Researcher: The target is a VapC toxin family PIN domain ribonuclease from Acidobacteriota: MSSFVLDNSISAAWCFQDQSTDYTEAVLGSLIAGAEAIVPAIWKLELANALVVAERRKKIAPEKSARFLRDLQQFAISMDLDGLEYVFATVLEHARLYHRSVYDASYLELAHRRRLPLATKDEPLLQAAKTLGISAFQP

The starting nanobody, numbered sequentially, is: QVQLVESGGALVQPGGSLRLSCAASGFSSPIFLTRWYRQAPGKEREWVAGMVSIGDRTSYEDSVKGRFTISRDDARNTVYLQMNSLKPEDTAVYYCNVGKNGRYWGQGTQVTVSS

The predicted pose of the binder on its target:
């Protein structure tokens, strides 16, 4: 089964129905089928922050957030820590070049270094990926 | 401790139906991710269907989509695979798989669709 880089825009959509699309559901279907996702360290922080913000706005109960995170642990999602070596170099340069945050650029660096497709619903990020020769993940 | 038992495999004619069951015991918490696999003689084990408790989502391999339905009964800790419109190509040993990273497997149940 192929591996892909998972952007938080996809994983957050699994928890929040108003962010769900046919594509985000198809990516989840790939994980159900046994595909493997690779994420940069920032992914956990982004997802946790999305949950905390939603809890403060009373969009989700903390119990539901905890259950969602427990369920995510059932999938083959592994963290790549090697990208931290490139934060002050390649990641910073790509953030400048594509007018994206260093957080977004971390996904580009990972997908490029690992030669993996990128799953994201962020169109500017996807366009930057294509310029670097990174394919969109097709479930 | 943890035990998965598949049942319901049989010999059926093309076009027939079967319902497979996977009874789970020994788990201390609810089953969150459940998958069915199958393996024909001399072939690699292949994924068939899966379900996860995140929004009660299901997913199917393309060749079985529309014909097979995965479901579960949480009260009985049992997972089902309803197989309709069976074809000779569906002949295989069917395995249920659960747990983190697919840790637990059943022994398998034989499905044979005669041509």
């Amino acid at each position: 089964m192929s591996s892909f880089v998972l952007d938080n825009s996809i994983s957050a959509a699994w928890c929040f129905q108003d962010q769900s699309t046919d594509y985000t559901e198809a990516v989840l279907g790939s994980l159900i089928a046994g595909a493997e996702a690779i994420v940069p360290a920032i992914w956990k922080l982004e997802l946790a922050n999305a949950l905390v913000v939603a809890e403060r706005r009373k969009k989700i109960a903390p119990e539901k957030s905890a259950r969602f995170l427990r369920d995510l642990q059932q999938f083959a999602i592994s963290m790549d820590l090697d990208g931290l070596e490139y934060v002050f170099a390649t990641v910073l340069e790509h953030a400048r070049l594509y007018h994206r945050s260093v957080y977004d650029a971390s996904y580009l660096e990972l997908a490029h270094r690992r030669r993996l497709p990128l799953a994201t619903k962020d169109e500017p990020l996807l366009q930057a990926a294509k310029t670097l020769g990174i394919s969109a993940f097709q479930p | 401790q943890v035990q998965l038992v598949e049942s319901g495999g049989a010999l059926v004619q093309p076009g027939g139906s079967l319902r497979l069951s996977c009874a789970a015991s020994g788990f201390s918490s609810p089953i969150f991710l459940t998958r069915w696999y199958r393996q024909a003689p001399g072939k690699e084990r292949e994924w068939v269907a899966g379900m996860v408790s995140i929004g009660d989502r299901t997913s199917y391999e393309d060749s079985v989509k529309g014909r097979f339905t995965i479901s579960r009964d949480d009260a009985r800790n049992t997972v089902y695979l309803q197989m309709n419109s069976l074809k000779p190509e569906d002949t295989a040993v069917y395995y249920c798989n659960v747990g983190k990273n697919g840790r637990y497997w059943g022994q398998g149940t034989q499905v044979t669709v005669s041509s």

Modeller: Every structure and effect on binding here is computed, not measured.

Researcher: Is the R57->L variant predicted to lose affinity?

Modeller: Yes, predicted affinity is lost. In the binder's CDR2, R57 forms a salt bridge with target E25 and a hydrogen bond to the W14 backbone. Leucine can make neither. The pose shifts, and packing against target L28, D71 and F75 apparently fails to compensate.

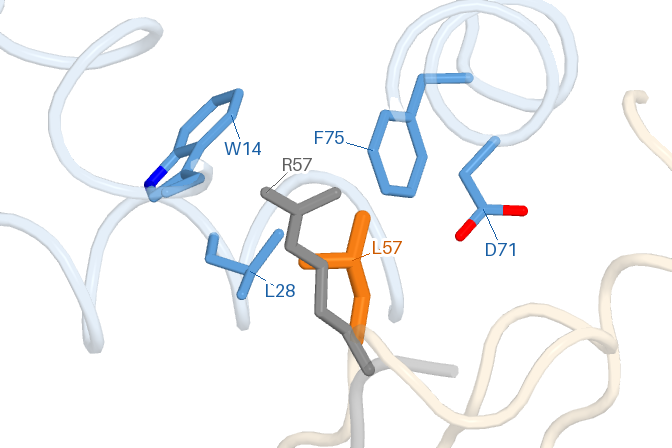
R57->L near target W14, L28, D71 and F75, with the old binder overlaid on the new pose (old side chain gray, new orange, target blue). The close-ups each come from a single predicted structure, whose polar contacts are dashed; a bond that most other predictions lack is treated as absent in the text.

Researcher: Does V52->I reduce modelled binding?

Modeller: No, it increases it, and this becomes the current lead. The CDR2 valine rests on target I32 and F75. Isoleucine keeps both and reaches D71 and Q74, so its extra carbon probably fills out this partly hydrophobic patch.

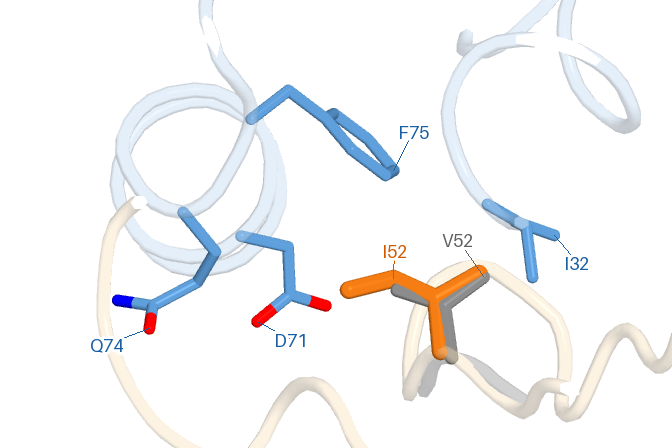
V52->I beside target I32, D71, Q74 and F75.

Researcher: I'm deciding whether to order I54->Y. Should it bind better or worse than the current lead?

Modeller: Better; predicted binding improves, so we keep it. At this CDR2 position, tyrosine preserves the contact with target F68 and the backbone hydrogen bond to D71. It adds packing against C15 and K64 and a hydrogen bond to the C15 backbone, plausibly through its longer reach and hydroxyl.

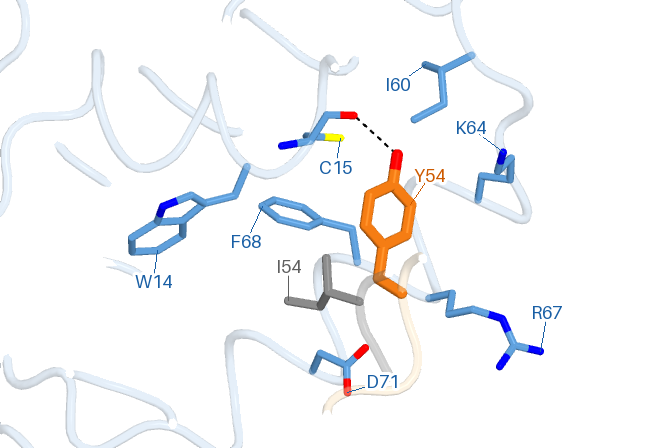
I54->Y among target C15, K64, F68 and D71.

Researcher: Would S53->R + N101->R strengthen the grip?

Modeller: No, the predicted grip is far weaker. In CDR2, S53 hydrogen-bonds to target R67 and, through its backbone, D71, whereas arginine finds no stable partner. In CDR3, position 101 trades a backbone bond with target Q74 for one to the I77 backbone. This pair alone cannot tell us which change is responsible.

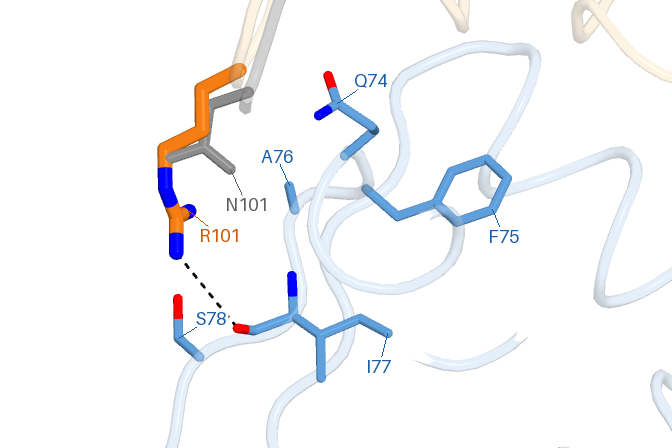
N101->R near target Q74, A76 and I77.

Researcher: Does N101->R alone cost affinity?

Modeller: Yes, predicted affinity falls. Its backbone bond with target Q74 survives, but binder K100 loses its own bond to Q74, and binder I52 leaves D71. Other hydrogen bonds form, so the contacts do not clearly explain the drop.

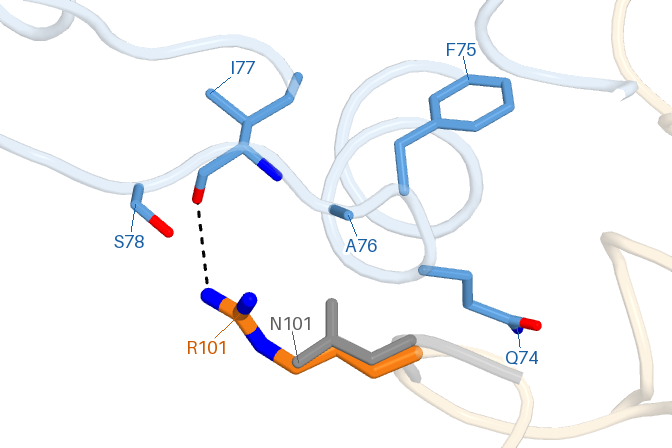
N101->R beside target Q74, F75 and A76.

Researcher: Does P30->L + S59->M reduce binding?

Modeller: Yes, it sharply reduces predicted binding. P30 in CDR1 only grazes target R67, and leucine makes no lasting contact. In CDR2, M59 keeps serine's contact with target I32 and adds G29, but binder S53 and K100 lose backbone bonds to D71 and Q74. Either change could be responsible.

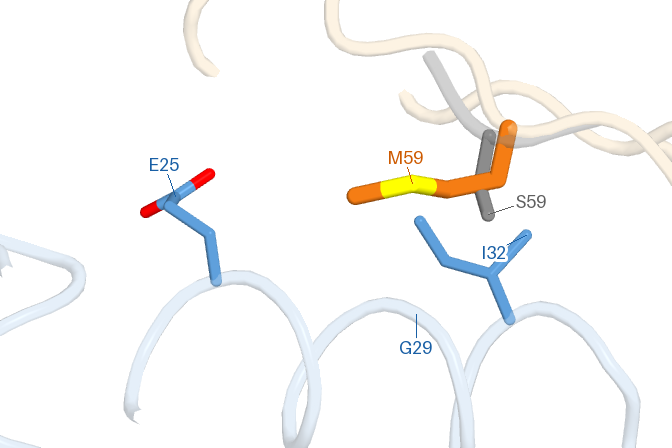
S59->M near target G29 and I32.

Researcher: Should I expect F32->W + Y54->H + N101->R to bind better or worse?

Modeller: Much worse, by prediction. In CDR1, F32 lies against target R67, R70, D71 and Q74, while tryptophan keeps only R70 and Q74. H54 holds none of tyrosine's contacts, and R101 merely brushes target A76. Contacts thin at all three sites, so no single change takes the blame.

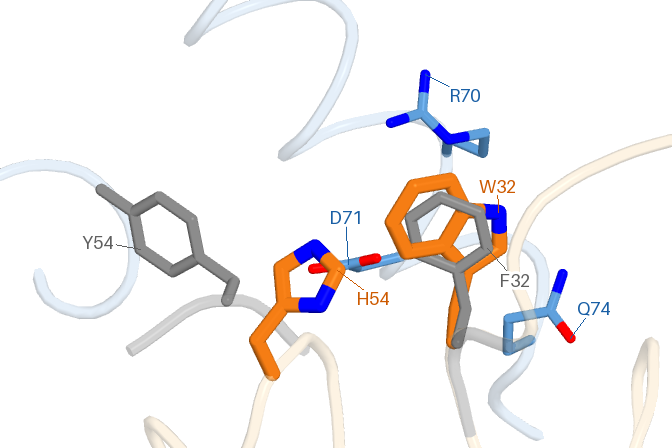
Y54->H + F32->W with target R70, D71 and Q74, the old binder overlaid on the new pose.

Researcher: Would S53->R by itself tighten the grip?

Modeller: No, it greatly weakens the modelled grip, enough to account for the earlier pair's drop. Serine's bonds to target R67 and D71 vanish, and binder I52 loses L28 and D71. In this lead, a long, positive side chain may fit poorly beside the positive R67.

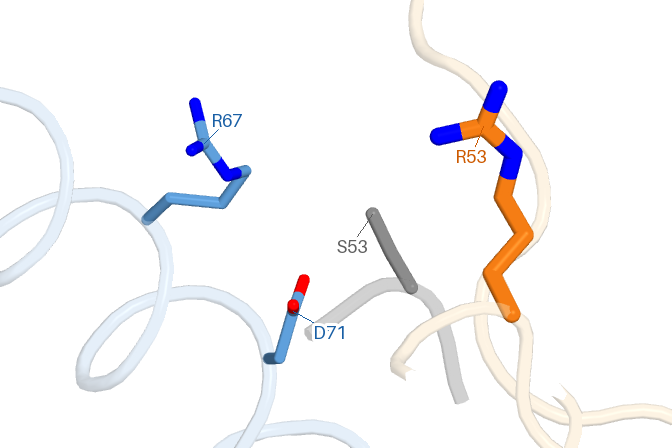
S53->R near target R67 and D71.

Researcher: Does the R57->N variant lose affinity?

Modeller: Yes, predicted affinity drops steeply. Asparagine still touches target L28 but loses the E25 salt bridge and W14 backbone bond. As with leucine, this suggests the site needs arginine's length and charge, and polarity alone is insufficient.

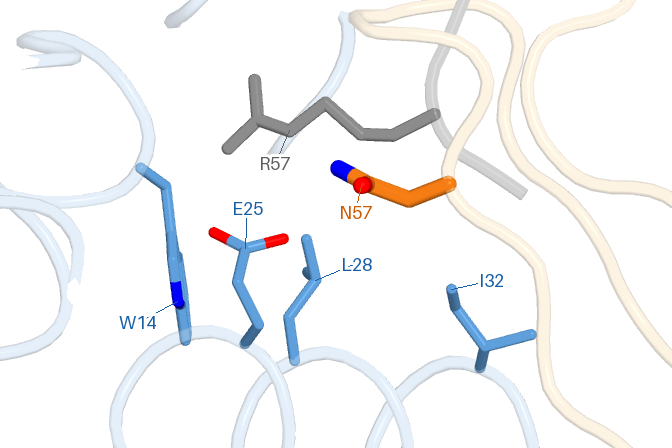
R57->N with target W14, E25 and L28.

Researcher: Does G50->F reduce binding?

Modeller: Yes, predicted binding falls heavily, and no reliable pose emerges. This CDR2 glycine makes only glancing contact with target I32. There may be no room for a ring there.

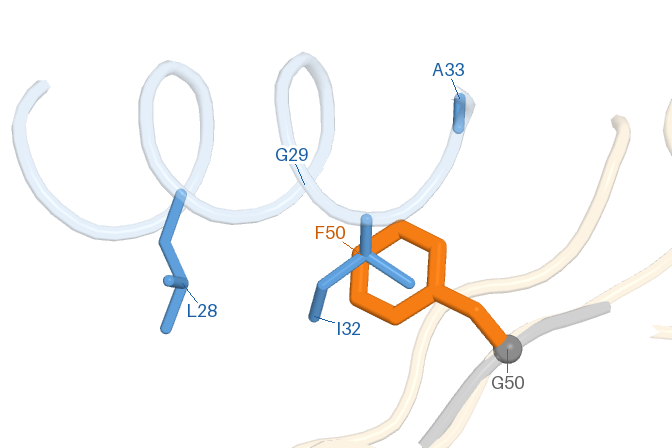
G50->F near target L28, G29, I32 and A33, overlaid on the earlier design's pose.

Researcher: If I order S29->P + F32->R + S53->R, should it bind better or worse?

Modeller: Better; predicted binding improves, and all three carry forward. R32 forms a salt bridge with target D71 and still packs against R70 and Q74, despite sharing R70's charge. P29 in CDR1 has no steady target contact, R53 just skims D71, and binder Y54 loses its C15 bond. The salt bridge is a plausible contributor, though nothing isolates it. The cost of S53->R evidently depends on the surrounding sequence.

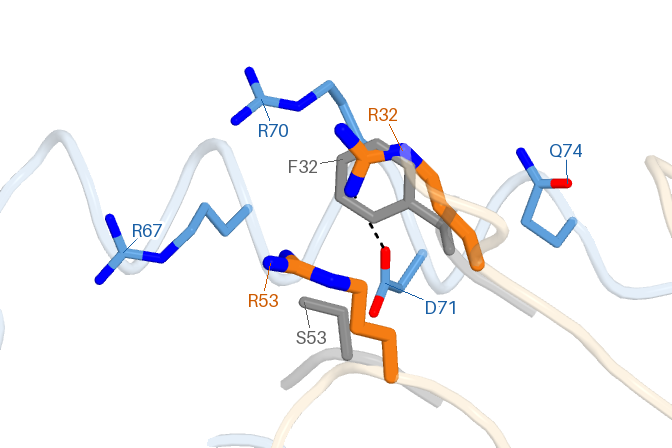
F32->R + S53->R with target R67, R70, D71 and Q74.

Researcher: Would Y54->I now strengthen the grip?

Modeller: No, predicted binding stays roughly where it was, so tyrosine remains. Isoleucine keeps packing against target F68 and D71 but gives up K64, R67 and the backbone bond to D71. Binder W47, I52 and R53 gain packing, which may compensate. Tyrosine's earlier edge perhaps relied on the C15 bond, absent from the current lead.

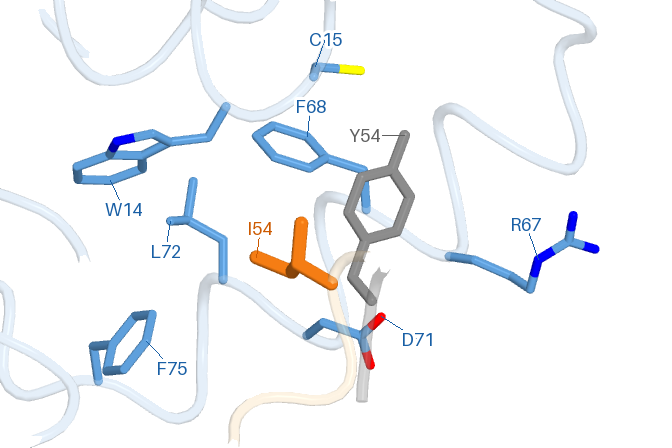
Y54->I beside target R67, F68 and D71.

Researcher: Is affinity lost with G50->R?

Modeller: Yes, the predicted loss is large, with no trustworthy pose. Ring and charged side chain fare alike, which points to limited space near target I32.

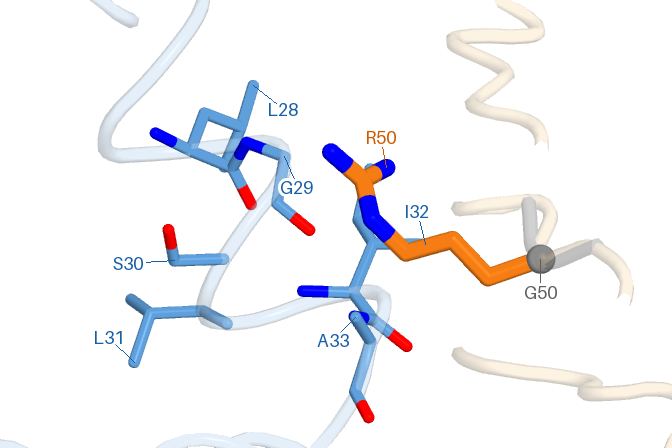
G50->R near target G29, I32 and A33, overlaid on the earlier design's pose.

Researcher: Does P29->G + K100->R + N101->R reduce binding?

Modeller: No, predicted binding holds, and the current lead stays. Position 29 still has no steady contact. In CDR3, R100 keeps lysine's Q74 contacts and adds a bond to the target's Q73 backbone. R101 bonds to the backbone of target I77 instead of A76. Together these bring no clear gain.

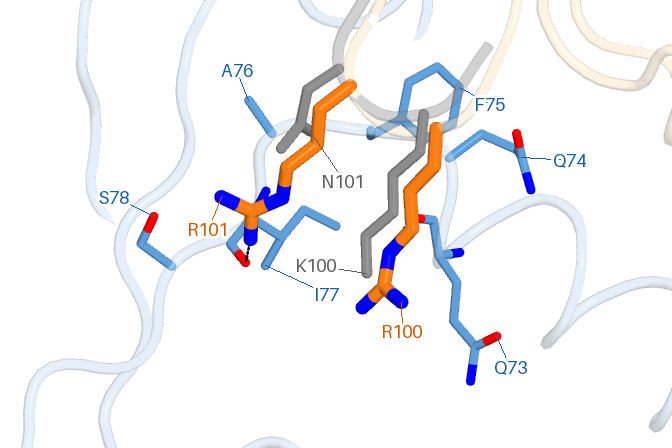
N101->R + K100->R along target Q73, Q74, A76 and I77.

Researcher: Is I52->S + Y54->T + N101->F likely to bind better or worse?

Modeller: Far worse; predicted binding drops and the pose becomes uncertain. Serine and threonine shrink the side chains that covered target I32, F75 and F68, while phenylalanine removes a polar side chain beside A76. Lost packing is a reasonable suspect, but the effects cannot be separated.

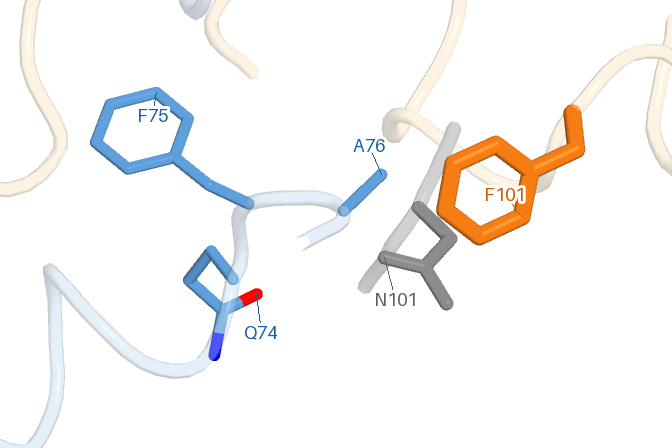
N101->F near target Q74, F75 and A76, overlaid on the earlier design's pose.

Researcher: Would T34->A + N101->R strengthen the grip?

Modeller: Yes, it strengthens predicted binding, and both are kept. Neither residue at CDR1 position 34 holds a target contact. R101 keeps the Q74 backbone bond and A76 packing and switches a hydrogen bond from A76 to I77, while binder K100 gains packing on Q73. Similar R101 contacts accompanied no gain earlier, so they do not fully explain this. A34 might act indirectly.

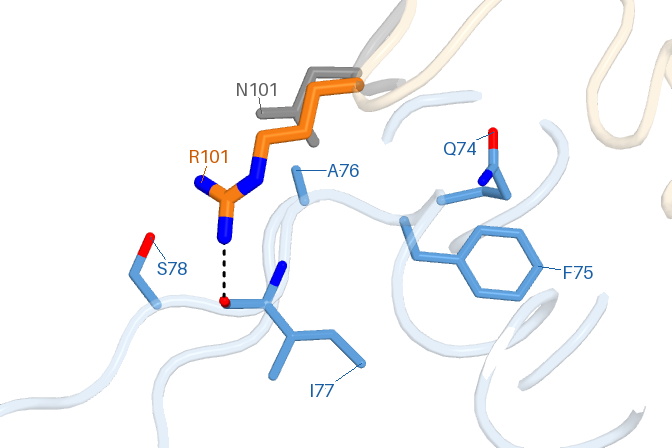
N101->R alongside target Q74, A76 and I77.

Researcher: Which design is best overall?

Modeller: That one, with S29->P + F32->R + T34->A + V52->I + S53->R + I54->Y + N101->R. It is predicted to bind far better than the start, with a confident interface: QVQLVESGGALVQPGGSLRLSCAASGFSPPIRLARWYRQAPGKEREWVAGMIRYGDRTSYEDSVKGRFTISRDDARNTVYLQMNSLKPEDTAVYYCNVGKRGRYWGQGTQVTVSS

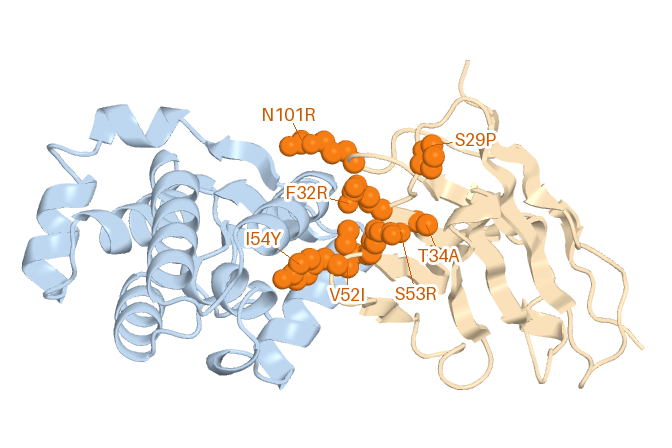
The whole final complex, target pale blue and binder pale orange, with side chains that differ from the start as orange spheres.

Researcher: What does this target want from a binder?

Modeller: The predictions favor hydrophobic cover of target I32 and F75, supplied by binder I52 and L33, and a substantial side chain at 54 against F68. Tyrosine serves there, though isoleucine matches it in a later lead.

Around that core, they favor arginine at binder 57 for target E25 and the W14 backbone. The best design also pairs R32 with target D71, bonds R35 to the L31 and I32 backbone, and holds Q74 through the backbone of binder 100 and 101.

They disfavor bulk at binder 50 and shorter, neutral residues at 57, and shrinking 52 and 54 together is suspect. Arginine at 53 or 101 needs caution, since each lowers predicted binding alone in an earlier lead and enters the best design only alongside other changes.